How do you hold on to a surface that mixes greasy side chains with the exposed edge of a β-sheet? That is the problem this site on a bacterial universal stress protein poses. Nonpolar groups need to be shielded from water, while backbone amides need hydrogen-bond partners once they are covered. All structures and outcomes here reflect how a structure prediction model sees the interface, and none comes from an experiment.

Target sequence: MFKHILLPTDGTALSQSAIAKGIEFAKSIGARVTGLHVAPEFEPIAYDGLMPVDPITDEQFAEEVRARGMTYLAAIERAAQEAGVPCETVFTTGHHPFEVIIRTAQERGCDLIVMASHGRRGIASLLLGGETMRVLTHTKIPVLVFR

Starting minibinder: MVTEEIKEELKKFAKAQDMVVEELPRPFGGYWKVFALKKDGKVVATLLIRKPDVPDEEVEQLGDELLKQ

Modelled complex:
Amino acid sequence: MFKHILLPTDGTALSQSAIAKGIEFAKSIGARVTGLHVAPEFEPIAYDGLMPVDPITDEQFAEEVRARGMTYLAAIERAAQEAGVPCETVFTTGHHPFEVIIRTAQERGCDLIVMASHGRRGIASLLLGGETMRVLTHTKIPVLVFR
Amino acid sequence: MVTEEIKEELKKFAKAQDMVVEELPRPFGGYWKVFALKKDGKVVATLLIRKPDVPDEEVEQLGDELLKQ
Repeated sequence: MFKHILLPTDGTALSQSAIAKGIEFAKSIGARVTGLHVAPEFEPIAYDGLMPVDPITDEQFAEEVRARGMTYLAAIERAAQEAGVPCETVFTTGHHPFEVIIRTAQERGCDLIVMASHGRRGIASLLLGGETMRVLTHTKIPVLVFR
Repeated sequence: MVTEEIKEELKKFAKAQDMVVEELPRPFGGYWKVFALKKDGKVVATLLIRKPDVPDEEVEQLGDELLKQ
């Protein structure tokens, strides 16, 4: 049975709703959870001999992105604590969230991934977002999709 | 992981939330076993379990085709 559930968040209300439901599922089956946020990597802008006025530094970008991500993960930690569900959180950077999601699930020994869906494109009564579809088609780990 | 064990655990959760579990027909060419959780006649969650005998390349190609639409 499921013992360790990965809860990725992009900080949206949709992902937060799915995470709350995923924590209730974890509680009902006695599983632990890992909250994951995948943040963008810094992409310096190169212009042909031009520099932006007052450009943001790598350090400033990293600090802002990390601070925002820590807010998202703190919400997961708080919800898990209130439900009595063991929780850890992971902050990671990456260009392709689905790859980081799958890699983190493998590295942490997760046996279930919780995702959100907003009913974007339907196939045989399943309505999936692009990231959820990429996760589903690139892993053998079961996926629980909340609406 | 045994599919029947998963189904029984899903039923336990569903019962606590006033939901029912329904196994869906095989979507996407049958590459996943699919269980829906329904509340008040509406699907609120779907559990997808990849079938072990489907080649990764076929599933990835399906995903690429679906995302193009």

At the start, the binder's third strand pairs with the target strand carrying Val143, Val145 and Arg147. Its first helix lies against the target's Met1, Phe2 and Phe25, and its second runs past the target's Met133, Thr137 and Lys140. Each variant applies a few swaps to the incumbent, meaning the best design so far, and is compared with it.

## Variant 1: V43I, L47Q, L48F

With V43I, L47Q and L48F, all in the binder's third strand, the design comes out ahead in the prediction. Leu48 covered the target's Leu136, whereas Phe48 also reaches Ile123, Leu126 and Val145 and keeps the backbone bond to Val143. Gln47 gives up contact with the target's Phe2 but hydrogen-bonds to the backbone of Val143. Ile43 meets the target's Leu126, where Val43 only grazed Arg147.

A larger ring filling a hydrophobic patch is an attractive explanation, but no swap is isolated. All three carry forward.

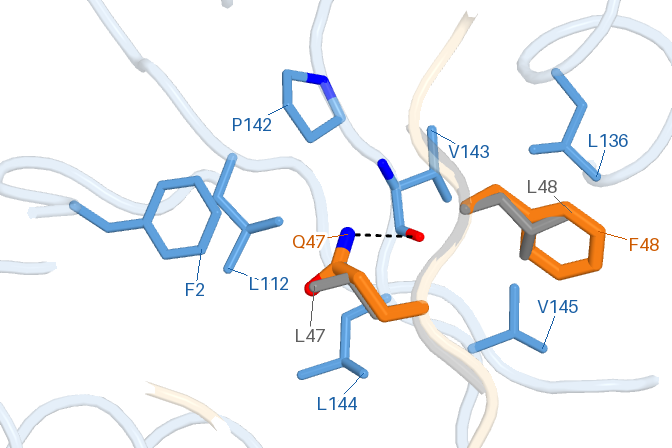
L48F and L47Q near the target's Leu136, Val143, Leu144 and Val145, with old side chains in gray, new ones in orange and target residues in blue. Here and below, any dashes link polar atoms that lie close in one sampled model; a bond that most other predictions lack is treated as absent in the text.

## Variant 2: E9D, D56E

The modelled interaction gets stronger with E9D and D56E. In the first helix, Glu9 touched only the target's Met1. The shorter Asp9 also contacts Phe2 and Ile29 and hydrogen-bonds to the backbone of Phe2. The binder's Phe13 picks up the target's Ser28 and Phe146, so perhaps the whole helix sits more snugly. In the second helix, Glu56 preserves the salt bridge that Asp56 made to the target's Lys140. Both swaps join the incumbent.

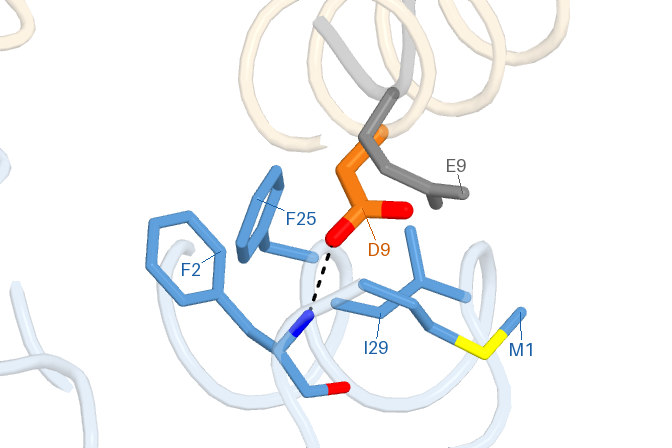
E9D beside the target's Met1, Phe2, Phe25 and Ile29.

## Variant 3: D9R, F13R, F48V

Together, D9R, F13R and F48V are predicted to weaken binding drastically. The model cannot place this variant reliably, so there are no new contacts to read. Arg9 reverses the charge beside the target's N-terminus, Arg13 replaces the ring lying on the target's Phe25 and Phe146, and Val48 shrinks the side chain in the hydrophobic patch. Any of these could be costly, and the incumbent stays.

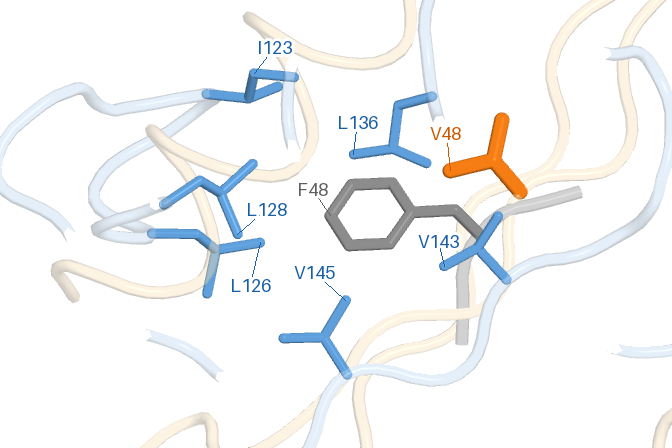
F48V, overlaid on the earlier design's pose, with the target's Ile123, Leu126, Leu136 and Val145.

## Variant 4: E56D, L62V

E56D and L62V leave the prediction about level, and neither is kept. Asp56 still pairs with the target's Lys140, although the binder's Arg50 loses a hydrogen bond to the backbone of the target's Leu136. Position 62, also in the second helix, has no lasting target contact either way. Since reverting position 56 seems to cost little, E9D looks the likelier source of the gain in variant 2.

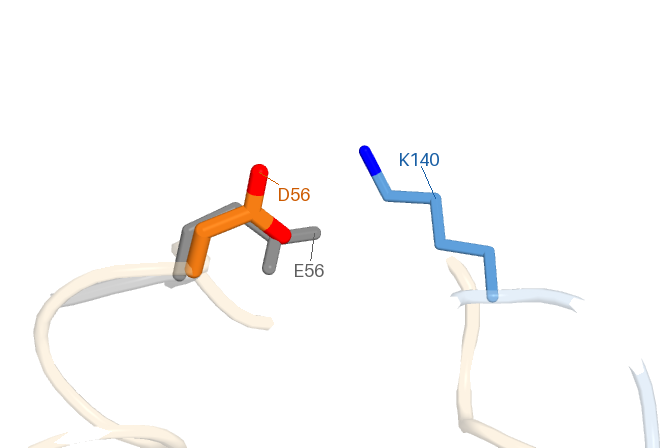
E56D next to the target's Lys140.

## Variant 5: K12E, E60I

By the score, K12E with E60I is roughly a tie. Glu12 rests on the target's Ile29 as Lys12 did, and Ile60 takes over from Glu60 against the target's His138. These helix contacts survive a charge reversal and a charge removal, which suggests they need little more than some carbon to lean on. The incumbent stands.

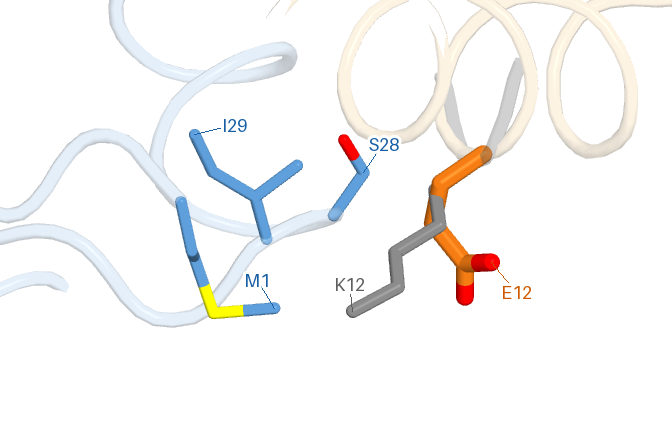
K12E near the target's Met1, Ser28 and Ile29.

## Variant 6: L66Y, Q69E

Swapping in L66Y and Q69E makes no clear difference to the modelled interaction. Near the end of the second helix, Leu66 lay against the target's Ile123 and Met133. Tyr66 keeps Met133 and the bond to Arg121's backbone, but trades Ile123 for packing and a backbone hydrogen bond at Leu128. The terminal Glu69 forms no steady pair with the target's Arg121, which Gln69 only brushed. Neither swap is adopted.

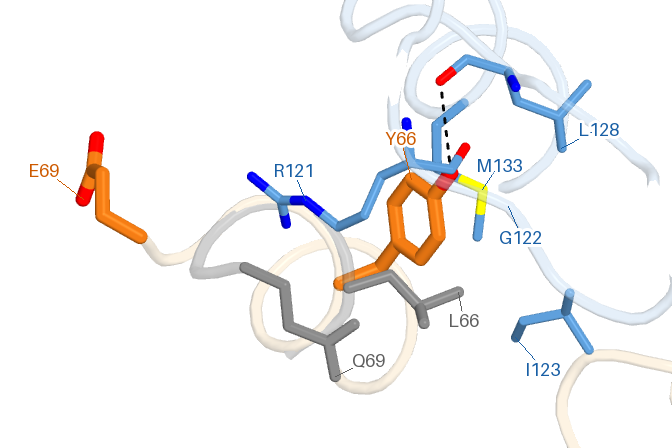
L66Y and Q69E with the target's Arg121, Ile123, Leu128 and Met133.

## Variant 7: D9E, A45Q

The pair D9E and A45Q falls far behind in the prediction. Glu9 retains only the target's Met1, losing Phe2, Ile29 and the hydrogen bond. On the pairing strand, Gln45 touches the target's Leu144 as well as Phe146, Ala45's partner.

Meanwhile, the binder's Leu10, Lys12 and Phe13 lose the target's Phe25, Ile29 and Glu24, respectively. A bigger residue at 45 may pry the first helix away, though D9E could share the blame. Both are dropped.

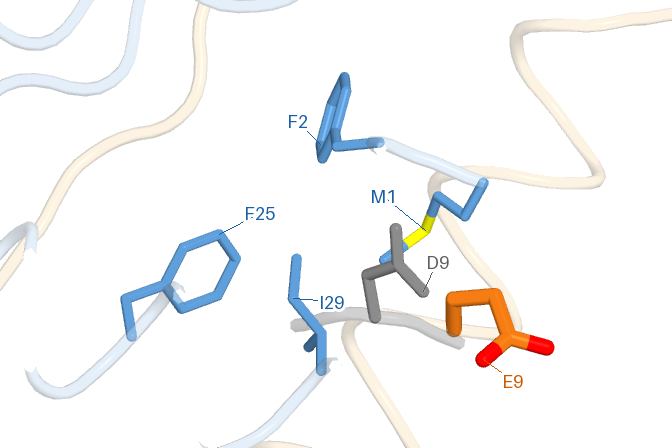
D9E with the target's Met1, Phe2, Phe25 and Ile29.

## Variant 8: D9E, A16E, T46A

D9E, A16E and T46A are expected to hurt, so the incumbent remains. This time Glu9 keeps Asp9's partners and hydrogen-bonds to the backbone of the target's Met1 and Phe2. Glu16 bonds to the target's Ser28, which Ala16 hardly reached. Ala46 preserves Thr46's contact with the target's Leu126 and its backbone pairing with Val145.

The contacts do not explain the loss. Alanine's lower strand propensity might contribute, and extra hydrogen bonds evidently guarantee nothing.

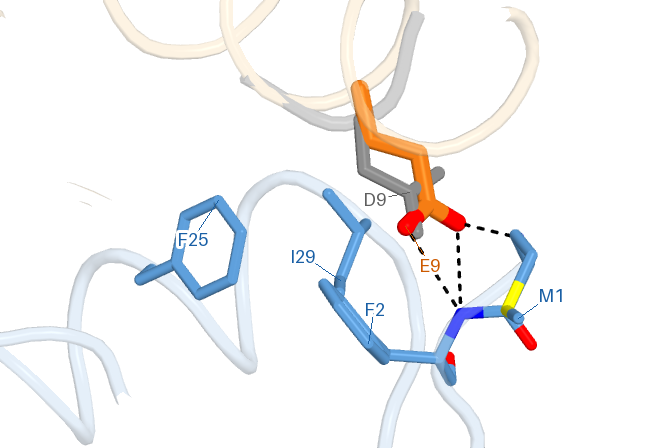
D9E and the surrounding target residues Met1, Phe2, Phe25 and Ile29.

## Variant 9: V44E, E56D, Q61N

The prediction is essentially unchanged by V44E, E56D and Q61N, and none carries forward. Like Val44, Glu44 pairs with the target's Arg147 through the backbone, a bond that needs no particular side chain. Asp56 again keeps the salt bridge while the binder's Arg50 loses its bond to the target's Leu136. Position 61 stays clear of the target.

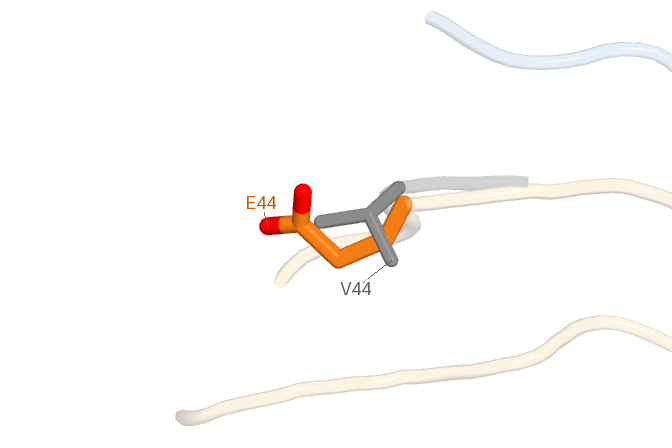
V44E, with no target residue close enough to be drawn.

## Variant 10: A16T, P27M

A16T plus P27M finishes about even with the incumbent, which stays. Thr16, like Ala16, only skims the target's Ser28. In a binder loop, Met27 settles on the target's Leu126, whereas Pro27 just grazed Ala124. Perhaps a flexible side chain at the rim buries too little to matter.

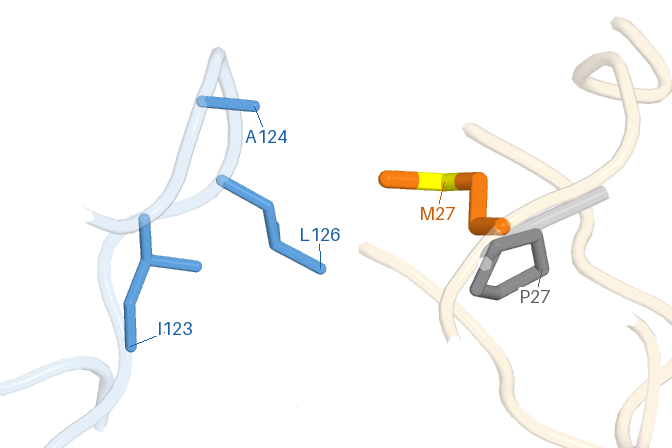
P27M near the target's Ile123, Ala124 and Leu126.

## Variant 11: F13L, R26L

The variant carrying F13L and R26L is inferior by the score and is set aside. Phe13 spanned the target's Glu24, Phe25, Ser28 and Phe146, but Leu13 reaches only Phe25, which the binder's Leu10 now loses. Loop position 26 has no steady target contact before or after. The missing ring is therefore the likelier cause, since leucine is hydrophobic but lacks that broad, flat face.

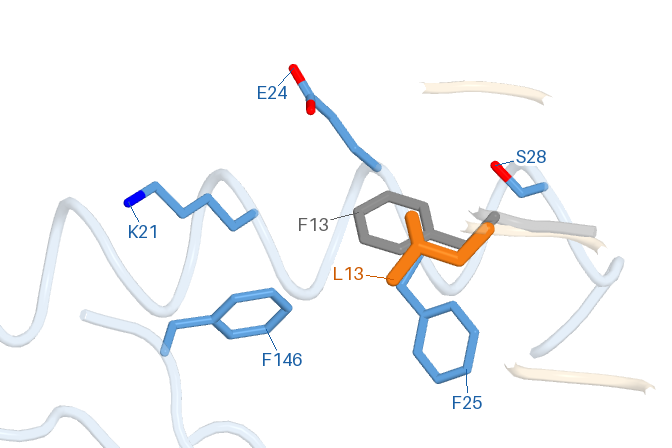
F13L among the target's Glu24, Phe25, Ser28 and Phe146.

## Variant 12: M1S, F48Y, E60L

M1S, F48Y and E60L are expected neither to help nor to hurt, and are not retained. The binder's Ser1 gives up the contacts its methionine made with the target's Met1 and Phe2. Tyr48 holds the target's Leu136, Val145 and the Val143 backbone, but lets go of Ile123 and Leu126. Leu60 replaces Glu60 against the target's His138. The patch apparently accepts a hydroxylated ring, at least in this company.

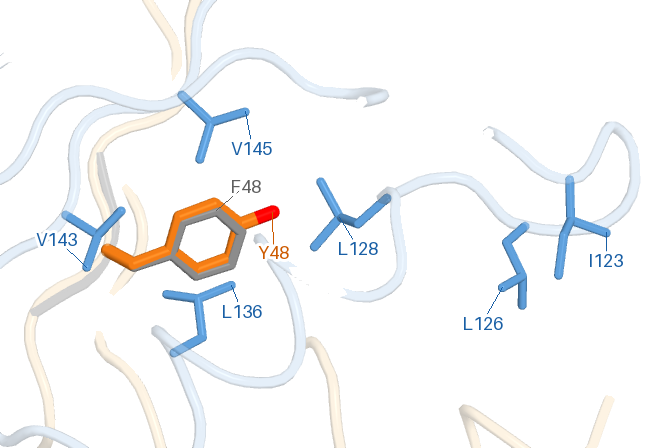
F48Y with the target's Ile123, Leu126, Leu136 and Val145.

## Variant 13: I6M, T46S, E56Q

With I6M, T46S and E56Q, predicted binding holds steady and the incumbent stays. Met6 adds the target's Pro142 to Ile6's contact with Phe2. Ser46 keeps the strand pairing but loses the target's Leu126. Gln56 exchanges the Lys140 salt bridge for a hydrogen bond to the backbone of the target's Thr137. That bridge thus looks dispensable, unless gains and losses cancel here.

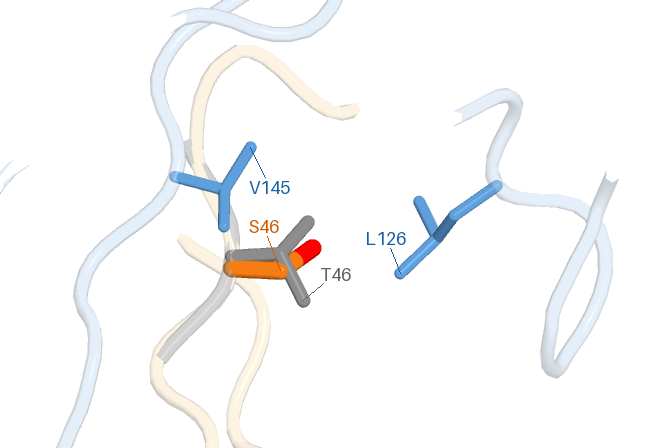
T46S beside the target's Leu126 and Val145.

## Variant 14: F13Y, V44I

F13Y and V44I bring no appreciable change in the prediction. Tyr13 covers the same target residues as Phe13, and Ile44 maintains the backbone bond to the target's Arg147. Set beside variant 11, this suggests that the aromatic ring is what counts at position 13. The incumbent is kept.

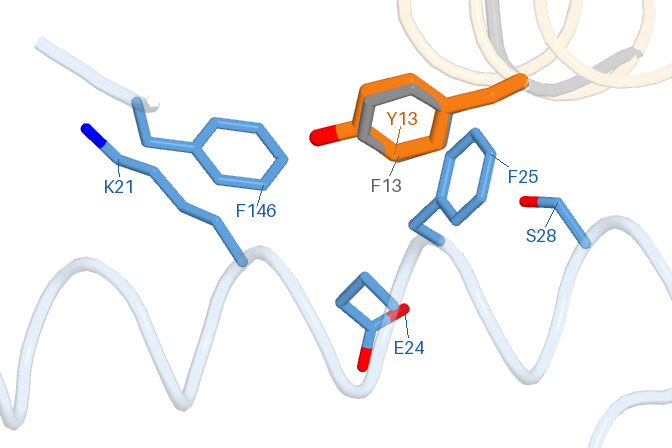
F13Y against the target's Glu24, Phe25, Ser28 and Phe146.

## Variant 15: L10V, F48Y

The modelled interaction gets much weaker with L10V and F48Y, and both are discarded. Tyr48 behaves much as in variant 12, with an added contact to the target's Leu128. Val10 still touches the target's Phe25, but its helix neighbours Ile6, Lys12 and Phe13 lose the target's Phe2, Ile29 and Ser28, respectively.

Because Tyr48 was tolerated earlier, suspicion falls on L10V. Valine is shorter and less suited to helices than leucine, so it may unseat this one.

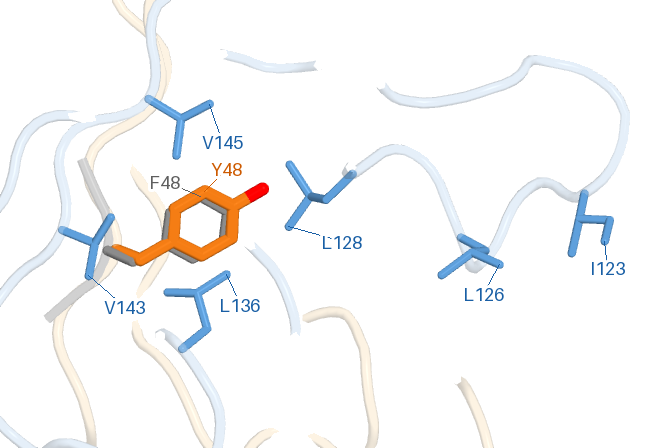
F48Y near the target's Leu128, Leu136, Val143 and Val145.

## Variant 16: D9Y, A45V

D9Y with A45V comes out behind in the prediction. Tyr9 contacts the target's Met1 and Ile29 but loses Phe2 and the hydrogen bond. Val45 touches the target's Leu144 and Phe146, and the binder's Leu10, Lys12 and Phe13 shed the same contacts as in variant 7. That repeat hints at crowding at 45, although position 9 changed both times.

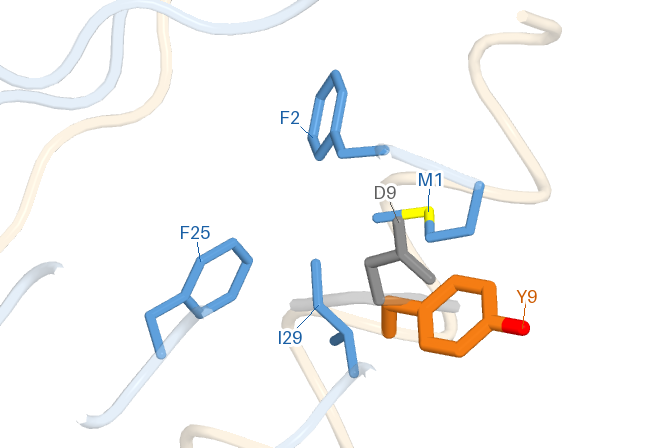
D9Y with the target's Met1, Phe2, Phe25 and Ile29.

## What the target wants

The best design overall is variant 2, carrying E9D, V43I, L47Q, L48F and D56E. It is superior to the start by the score, and its interface is confidently predicted.

Final sequence: MVTEEIKEDLKKFAKAQDMVVEELPRPFGGYWKVFALKKDGKIVATQFIRKPDVPEEEVEQLGDELLKQ

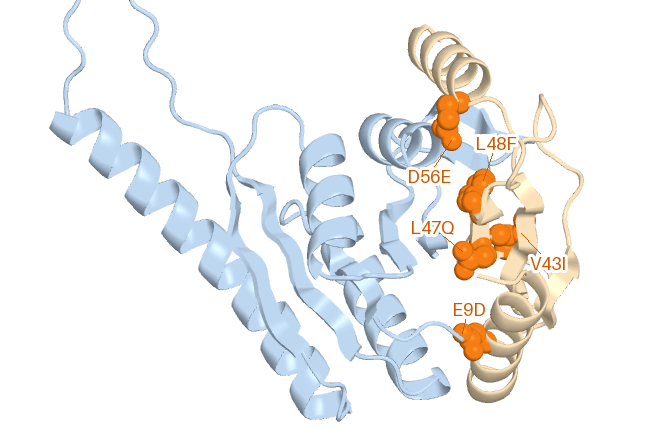
The final complex, with the target in pale blue, the binder in pale orange and side chains that differ from the start as orange spheres.

The predictions favor a binder strand whose positions 44, 46 and 48 pair with the backbone of the target's Arg147, Val145 and Val143. Along it, they favor a small residue at 45 and an aromatic ring at 48 over the target's Leu136 and Val145. Ile43 and Gln47 arrived with that ring, so their own contributions are unknown.

In the first helix, the preferred set is Asp9 at the target's N-terminus, Leu10 on its Phe25, and Phe or Tyr at 13 reaching its Phe146. In the second, Leu66 and Leu67 cover the target's Met133, while binder positions 56 and 60 seem permissive, as do 12 and 44 elsewhere.

Since the swaps came in groups, the cautions are inferences: avoid shrinking binder positions 10, 13 or 48, enlarging 45, or replacing Asp9. Above all, the predictions favor keeping the first helix closely seated beside the paired strand.